The target was a cyclase from Actinomycetota.

Target sequence: MGSAEEAVVRRFYEEMNNDRKNEIAAELFSSDHEMHDPQVPGGPGPAGMAAAIAAYQDGVDGHWNIEEMFSAGDRVVVRWTGTGTHVGEMNGIPPTGNTIRVDAISIHRLADGKIAETWQVWDTLGFLQQLGAVPTS

Starting minibinder sequence: MKYTEEQKKALMEQTKASLQKNKDDGFPDEILNKVKDFVKDLLEKPYGLSPAAMKEFEEFLDYLS

In silico complex, binder last:
Amino acid sequence: MGSAEEAVVRRFYEEMNNDRKNEIAAELFSSDHEMHDPQVPGGPGPAGMAAAIAAYQDGVDGHWNIEEMFSAGDRVVVRWTGTGTHVGEMNGIPPTGNTIRVDAISIHRLADGKIAETWQVWDTLGFLQQLGAVPTS
Amino acid sequence: MKYTEEQKKALMEQTKASLQKNKDDGFPDEILNKVKDFVKDLLEKPYGLSPAAMKEFEEFLDYLS
Repeated sequence: MGSAEEAVVRRFYEEMNNDRKNEIAAELFSSDHEMHDPQVPGGPGPAGMAAAIAAYQDGVDGHWNIEEMFSAGDRVVVRWTGTGTHVGEMNGIPPTGNTIRVDAISIHRLADGKIAETWQVWDTLGFLQQLGAVPTS
Repeated sequence: MKYTEEQKKALMEQTKASLQKNKDDGFPDEILNKVKDFVKDLLEKPYGLSPAAMKEFEEFLDYLS
């Protein structure tokens, strides 16, 4: 069952990320949005989130796949997988054509109808290995 | 395994802080337990926390419960 909070978060994954509508970031994220994953580039607020997402969109021709979504109160949890193909420069690595698949979980706190905080843990080492940045053995 | 031990420790501490804050803010234990299960699996593989670090993390999860 979706809530208003889940609807906003679903727009982030499906409209902003997957449909590449990064211009809606200010509709979805508060001006003081904090990303608590230092491995995600960009600064605070909607501009920072848009910049981070754009970097991944440019490097990987792919999709943020919502696997599960749960919510309670002002928090929405999303378990998702990132899938796609390495088609652009990413973290200084030229495109390889490699297949990308990474697992992640995020907690988004909503305030005043917008995402105000994001906590995220994901397989960044596996991602870098798939890009060819580090040895696989 | 490509993370240094310092990177693994930092990730573990960041994760503990995030779980603590959400618990303190009233996020229900039932839902938080699902997050704990996923994070525990992720930290073990692919991040590859040592058995000793995983034991420490699991003790924190028990304390938090």

All structures and effects on binding described here were computed, and none has been tested by experiment.

With the mutation P46K, predicted binding improved greatly relative to the starting design. Pro46, in the binder's second helix, had made no steady contact with the target, whereas lysine lay against target Asp123 and formed a salt bridge with it. The binder also shifted: its Tyr3 reached target Gln129 and its Lys21 met target His36, while its Asp25, Phe27 and Pro28 lost interactions with target Arg75, Val77 and Ala72, respectively. Pairing with the acidic side chain probably helped, although removing a proline from a helix and resettling the binder may also have contributed. This candidate became the parent, the design on which further mutations were made.

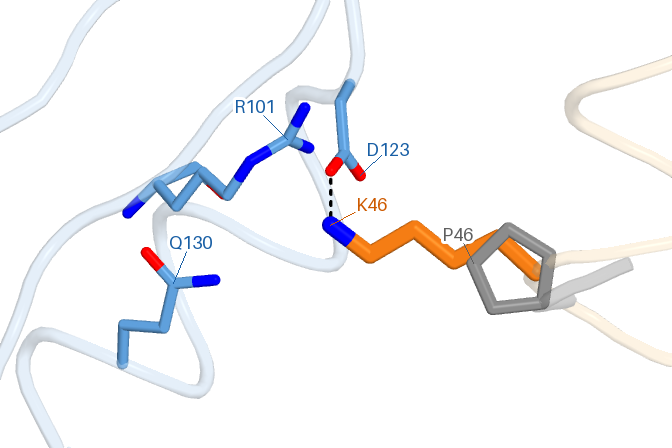
P46K near target Arg101, Asp123 and Gln130, with the old binder laid onto the new pose, the old side chain in gray, the new one in orange and target residues in blue. Only one of the repeated predictions is pictured each time, with dashes for its possible hydrogen bonds; only those that persist from model to model count as bonds in the text.

The next candidate, N22T, was predicted to reduce binding. Asn22, in the binder's first helix, only grazed target Trp119 in the parent, and threonine kept no steady contact at all. Binder Asp25 also lost a backbone hydrogen bond to target Arg75, and binder Val39 parted from target Val121. A short, branched side chain probably reached the target poorly from here, and the parent was retained.

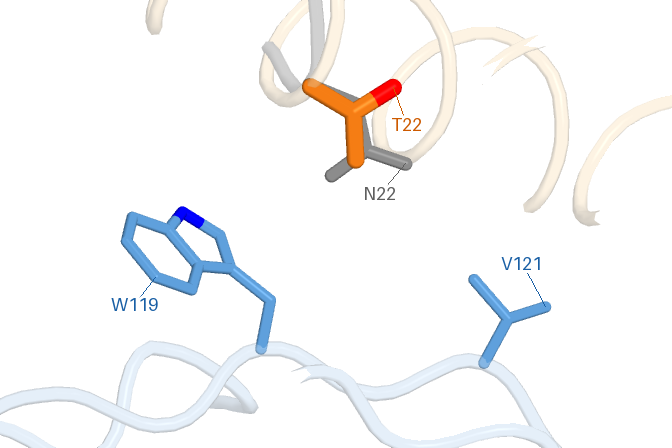
N22T beside target Trp119 and Val121.

The expected effect of N22M on affinity was strongly beneficial. Where asparagine had merely brushed target Trp119, methionine packed against both that ring and target Ile107. Binder Leu11 gained contact with target Leu125, and binder Gln14 formed a hydrogen bond to target Thr124. The Asp25 and Val39 interactions that the binder had lost with threonine disappeared here too, so their loss alone was unlikely to explain the earlier result. The comparison suggested that position 22 needed a long, nonpolar side chain to reach a hydrophobic surface. N22M was carried forward.

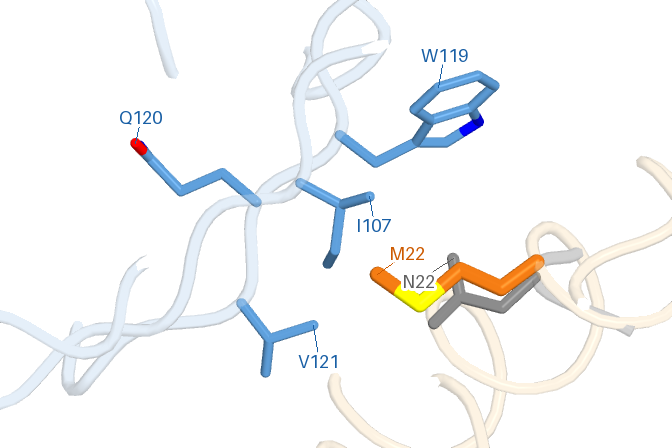
N22M with target Ile107, Trp119, Gln120 and Val121.

With K46Y, modeled binding weakened sharply relative to the parent. Tyrosine made a hydrogen bond to target Asp103 but gave up lysine's packing and salt bridge with target Asp123. The recently gained contacts of binder Leu11 and Gln14 vanished, as did that between binder Met22 and target Ile107. A neutral ring was apparently a poor substitute for a flexible, positively charged chain, and the binder kept Lys46.

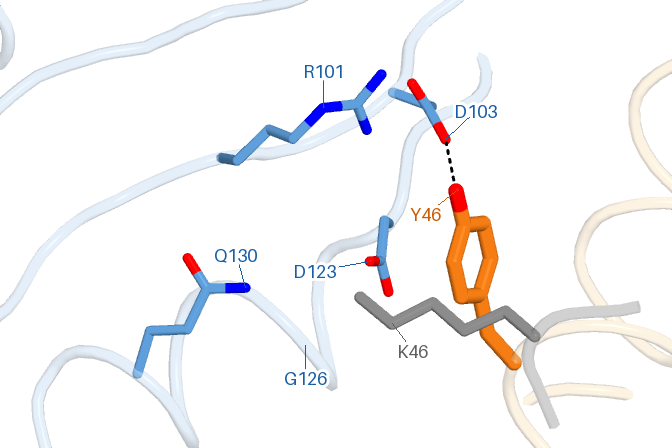
K46Y among target Arg101, Asp103, Asp123, Gly126 and Gln130.

A candidate carrying Y47R was predicted to bind less well. Tyr47, in the binder's second helix, had packed against target Asp123 and Leu125 and made hydrogen bonds to Asp123 and the backbone of target Gly126. Arginine replaced all this with a salt bridge to Asp123, while binder Lys46 left that residue to pair with target Asp103. The new charge seemed to displace its neighbor while sacrificing a well-fitted ring. The mutation was not kept.

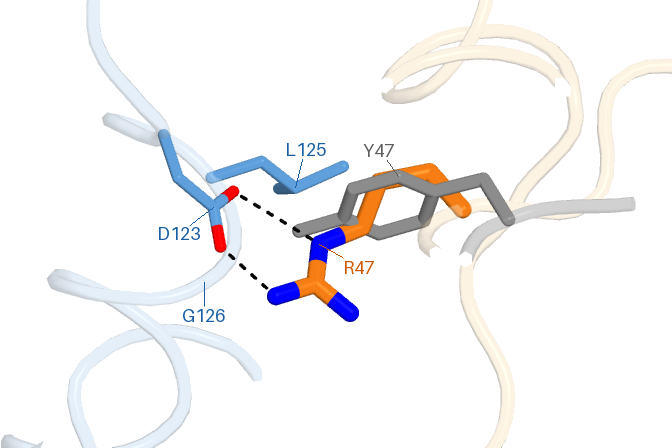
Y47R beside target Asp123, Leu125 and Gly126.

The computed effect of F27D on affinity was severely detrimental. Phe27, in the loop between the binder's helices, had rested against target Arg75, Ile107 and Trp119. Aspartate still touched the latter two and formed a salt bridge with Arg75. The likely difficulty was the cost of stripping water from a carboxylate beside hydrophobic side chains, which a salt bridge does not necessarily repay. The parent stayed as it was.

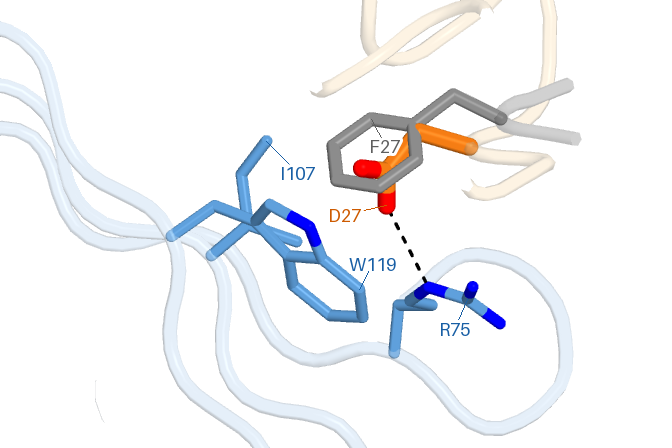
F27D with target Arg75, Ile107 and Trp119.

With F38S, predicted binding fell far below that of the parent. From the binder's second helix, Phe38 had covered a broad patch of the target's strands, comprising Arg79, Asp103, Ala104, Ile105, Val121 and Trp122. The serine candidate could not be placed on the target reliably, so its contacts were unknown. A small polar group presumably could not replace the ring as an anchor, and Phe38 remained in the binder.

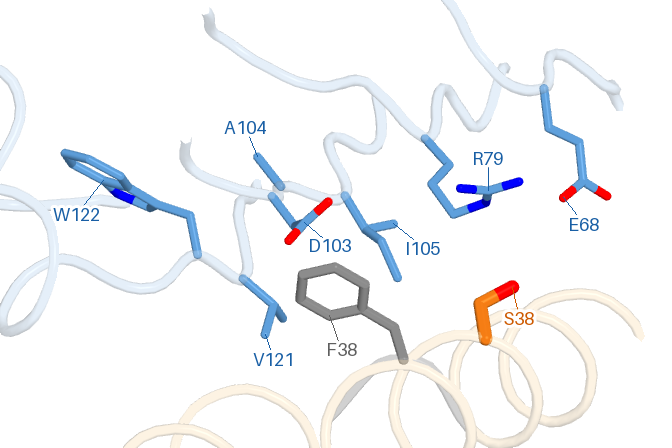
F38S with target Glu68, Arg79, Asp103, Ala104, Ile105, Val121 and Trp122.

The F27I candidate was predicted to enhance binding. Isoleucine touched the same target residues as phenylalanine had: Arg75, Ile107 and Trp119. The differences lay elsewhere, as binder Met22 extended its packing to target Gln120 and Val121, and binder Glu30 lost contact with target Phe70. A less bulky residue that was still nonpolar may have let this region settle more comfortably, although the contacts at position 27 did not themselves explain the gain. F27I joined P46K and N22M in the parent.

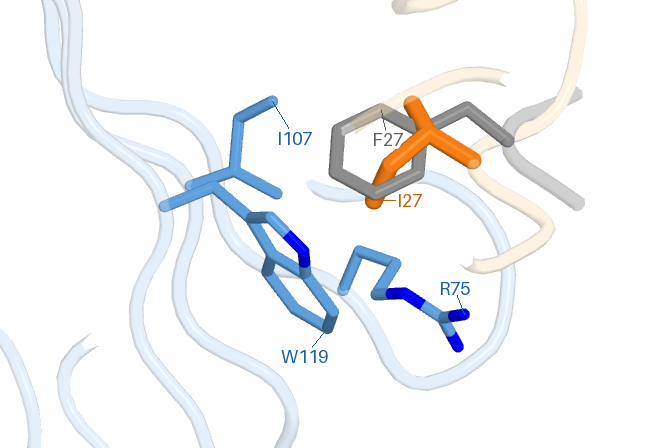
F27I against target Arg75, Ile107 and Trp119.

No appreciable effect on affinity was expected from K2N. Neither lysine nor asparagine made steady contact with the target from this position in the binder's N-terminal loop, so there was little to gain or lose. The parent was retained.

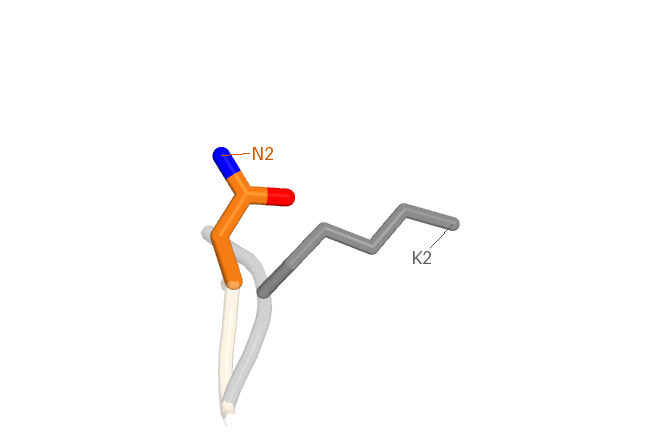
K2N, with no target residue close enough to be drawn.

With Q7E, computed binding was essentially unchanged relative to the parent. Glutamine and glutamate both lay against target Leu125 from the binder's first helix. Their similar shapes probably mattered more to this contact than their different charges, and the mutation was not adopted.

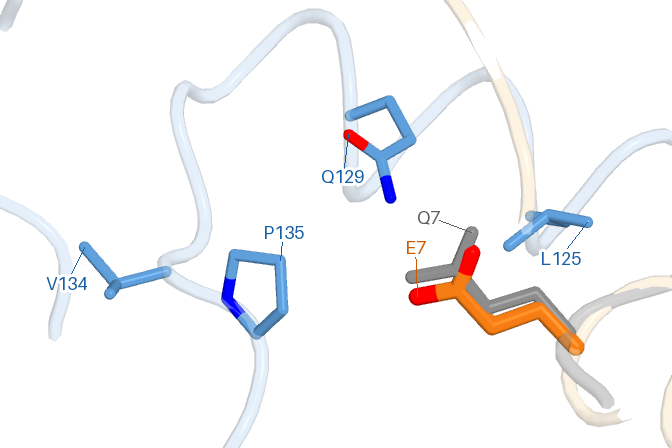
Q7E near target Leu125, Gln129, Val134 and Pro135.

The M1K candidate was predicted to make little difference to binding. The binder's first residue had packed against target Gln129, which lysine only skimmed. This terminal contact appeared to contribute little, and methionine stayed.

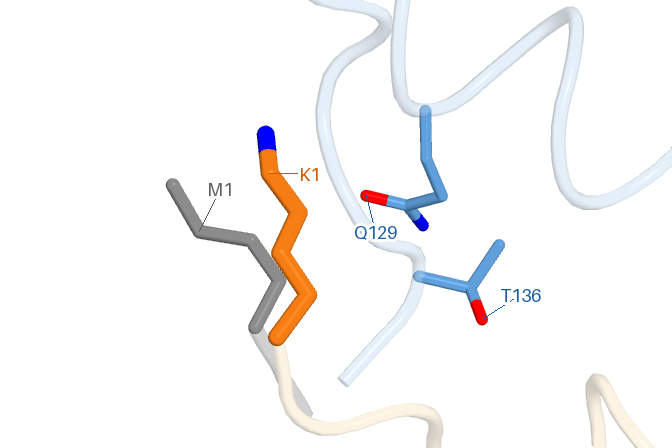
M1K near target Gln129 and Thr136.

The expected effect of I27M on affinity was negligible. Methionine preserved the loop's packing against target Ile107 and Trp119 but left target Arg75, which binder Pro28 now touched. Binder Met22 lost its contacts with target Gln120 and Val121 at no evident cost, a reason not to credit those contacts alone for the gain from F27I. The parent kept isoleucine.

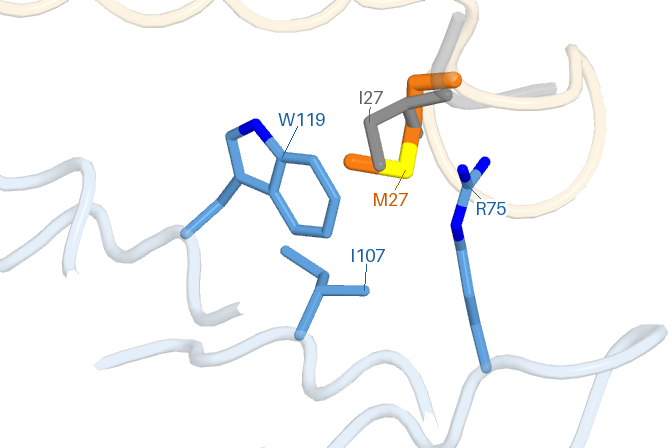
I27M with target Arg75, Ile107 and Trp119.

With D25S, predicted binding remained about level with the parent. Like aspartate, serine at this position in the binder's first helix touched target Trp119 and formed a hydrogen bond with it. A small polar group seemed sufficient, with or without a negative charge. The mutation was not carried forward.

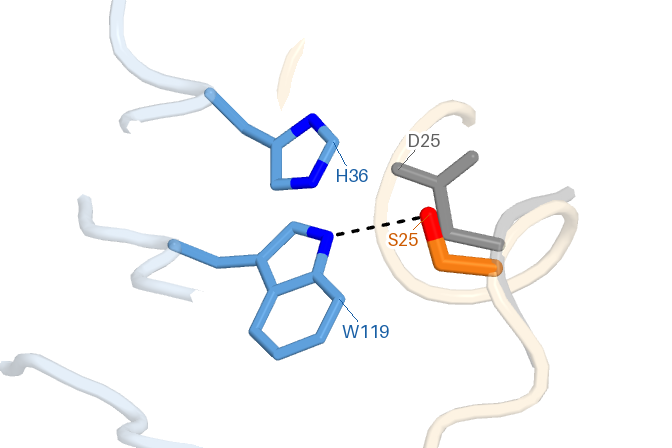
D25S beside target His36 and Trp119.

A candidate with K21R was predicted to bind much as the parent did. Both lysine and arginine reached from the binder's first helix to rest against target His36. Exchanging one long, positive side chain for another preserved the contact, and lysine was kept.

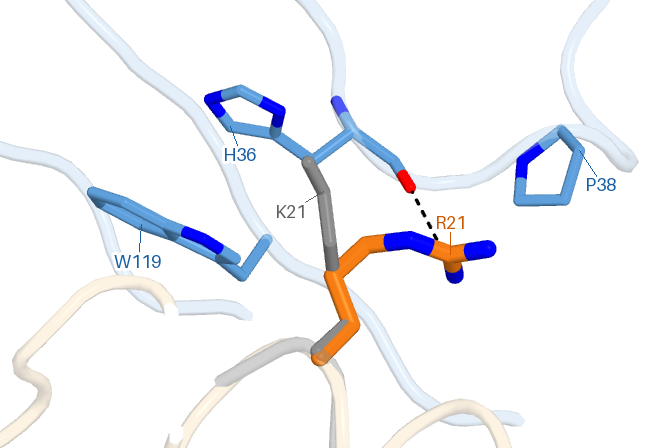
K21R near target His36, Pro38 and Trp119.

No clear effect on affinity was computed for I27V. The shorter valine held on to target Trp119 but no longer reached target Arg75 or Ile107. New contacts may have compensated, since binder Thr15 and Ser18 met target Val121 and binder Pro28 met Arg75. Isoleucine, methionine and valine thus appeared roughly interchangeable here, and the parent was unchanged.

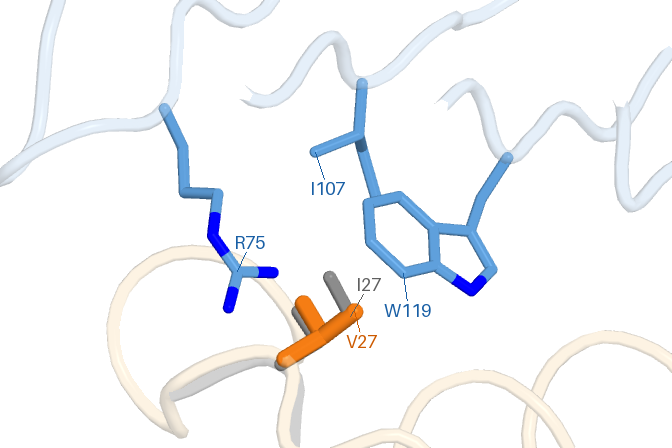
I27V with target Arg75, Ile107 and Trp119.

With F38W, modeled binding was comparable to that of the parent. Tryptophan covered target Asp103, Ala104, Ile105 and Val121, as phenylalanine did in this parent, and also reached target Trp122. Binder Thr15 and Ser18 gained contact with Val121, but binder Asp25 approached the like charge of target Glu117, and binder Lys46 lost its packing against target Asp123. Taken with F38S, this suggested that a large aromatic residue suited the site, with no net reward for further bulk. Phenylalanine was retained.

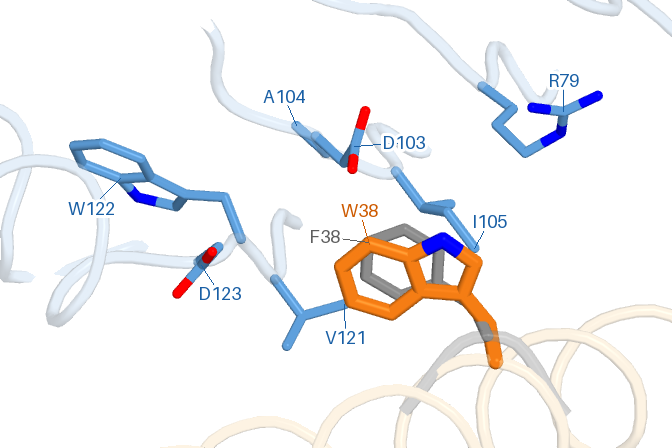
F38W among target Arg79, Asp103, Ala104, Ile105, Val121, Trp122 and Asp123.

The V35A candidate was predicted to leave binding about the same. Val35, in the binder's second helix, had contacted target Ile105 and Val121, whereas alanine scarcely reached Ile105. Binder Thr15 and Ser18 now met Val121, and binder Phe38 met target Trp122, perhaps making up for the smaller side chain. The parent kept valine.

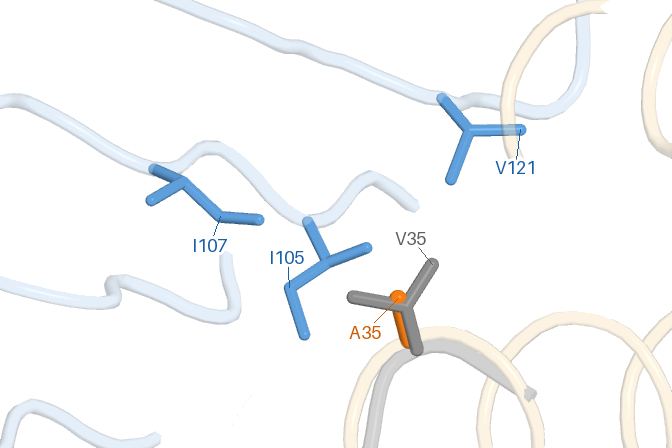
V35A near target Ile105, Ile107 and Val121.

Little effect on affinity was expected from Y3R. Tyr3, in the binder's N-terminal loop, had lain against target Leu125 and Gln129, while arginine found no lasting partner. Binder Met22 also lost contact with target Val121. As with M1K, packing near the terminus appeared dispensable, and the mutation was not adopted.

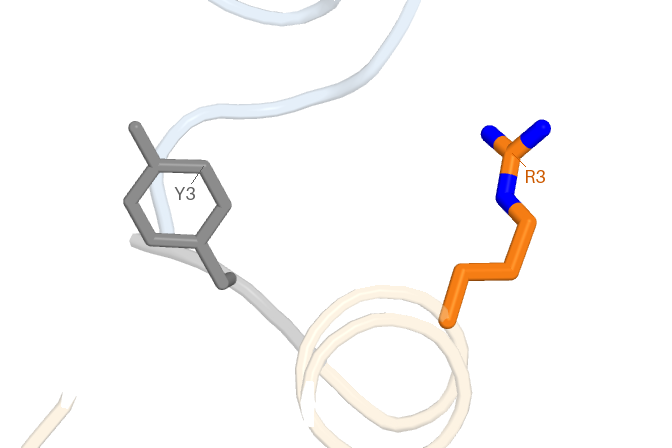
Y3R, with the old binder laid onto the new pose and no target residue close enough to be drawn.

The best design overall was therefore N22M/F27I/P46K. It was predicted to bind far better than the starting design, and its interface was modeled with confidence.

Final sequence: MKYTEEQKKALMEQTKASLQKMKDDGIPDEILNKVKDFVKDLLEKKYGLSPAAMKEFEEFLDYLS

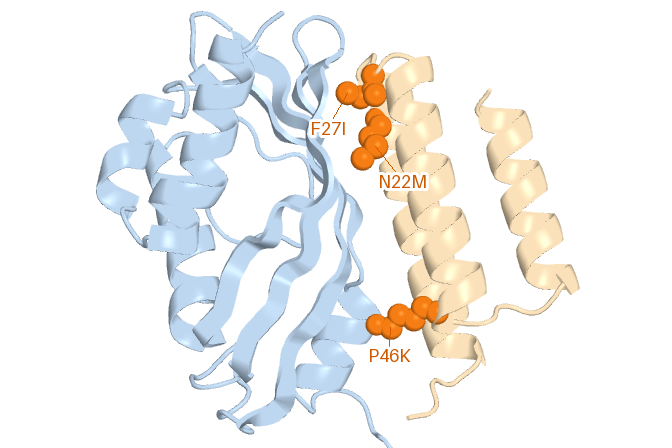
The whole final complex, with the target in pale blue, the binder in pale orange and the side chains of N22M/F27I/P46K as orange spheres.

For this target, the predictions favored a binder that covered the hydrophobic surface of the strands with suitably sized nonpolar side chains. Binder position 38 called for a large aromatic residue, phenylalanine or tryptophan, over target Ala104, Ile105 and Val121. Binder position 22 did best with the long reach of methionine toward target Ile107 and Trp119. Beside it, binder position 27 favored isoleucine, with methionine or valine serving about as well.

Around target Asp123, the predictions favored a specific polar arrangement: lysine at binder position 46 to supply the salt bridge, and tyrosine at position 47 to combine hydrogen bonds with packing against target Leu125. Binder positions 1, 2, 3, 7, 21, 25 and 35 each tolerated the one substitution tried, without predicted benefit. The changes to avoid were a small polar residue at 38, a short polar one at 22, a negative charge at 27, proline or tyrosine at 46, and arginine at 47. In these models, a new salt bridge did not make up for placing a charge where an aromatic ring had packed against nonpolar target residues.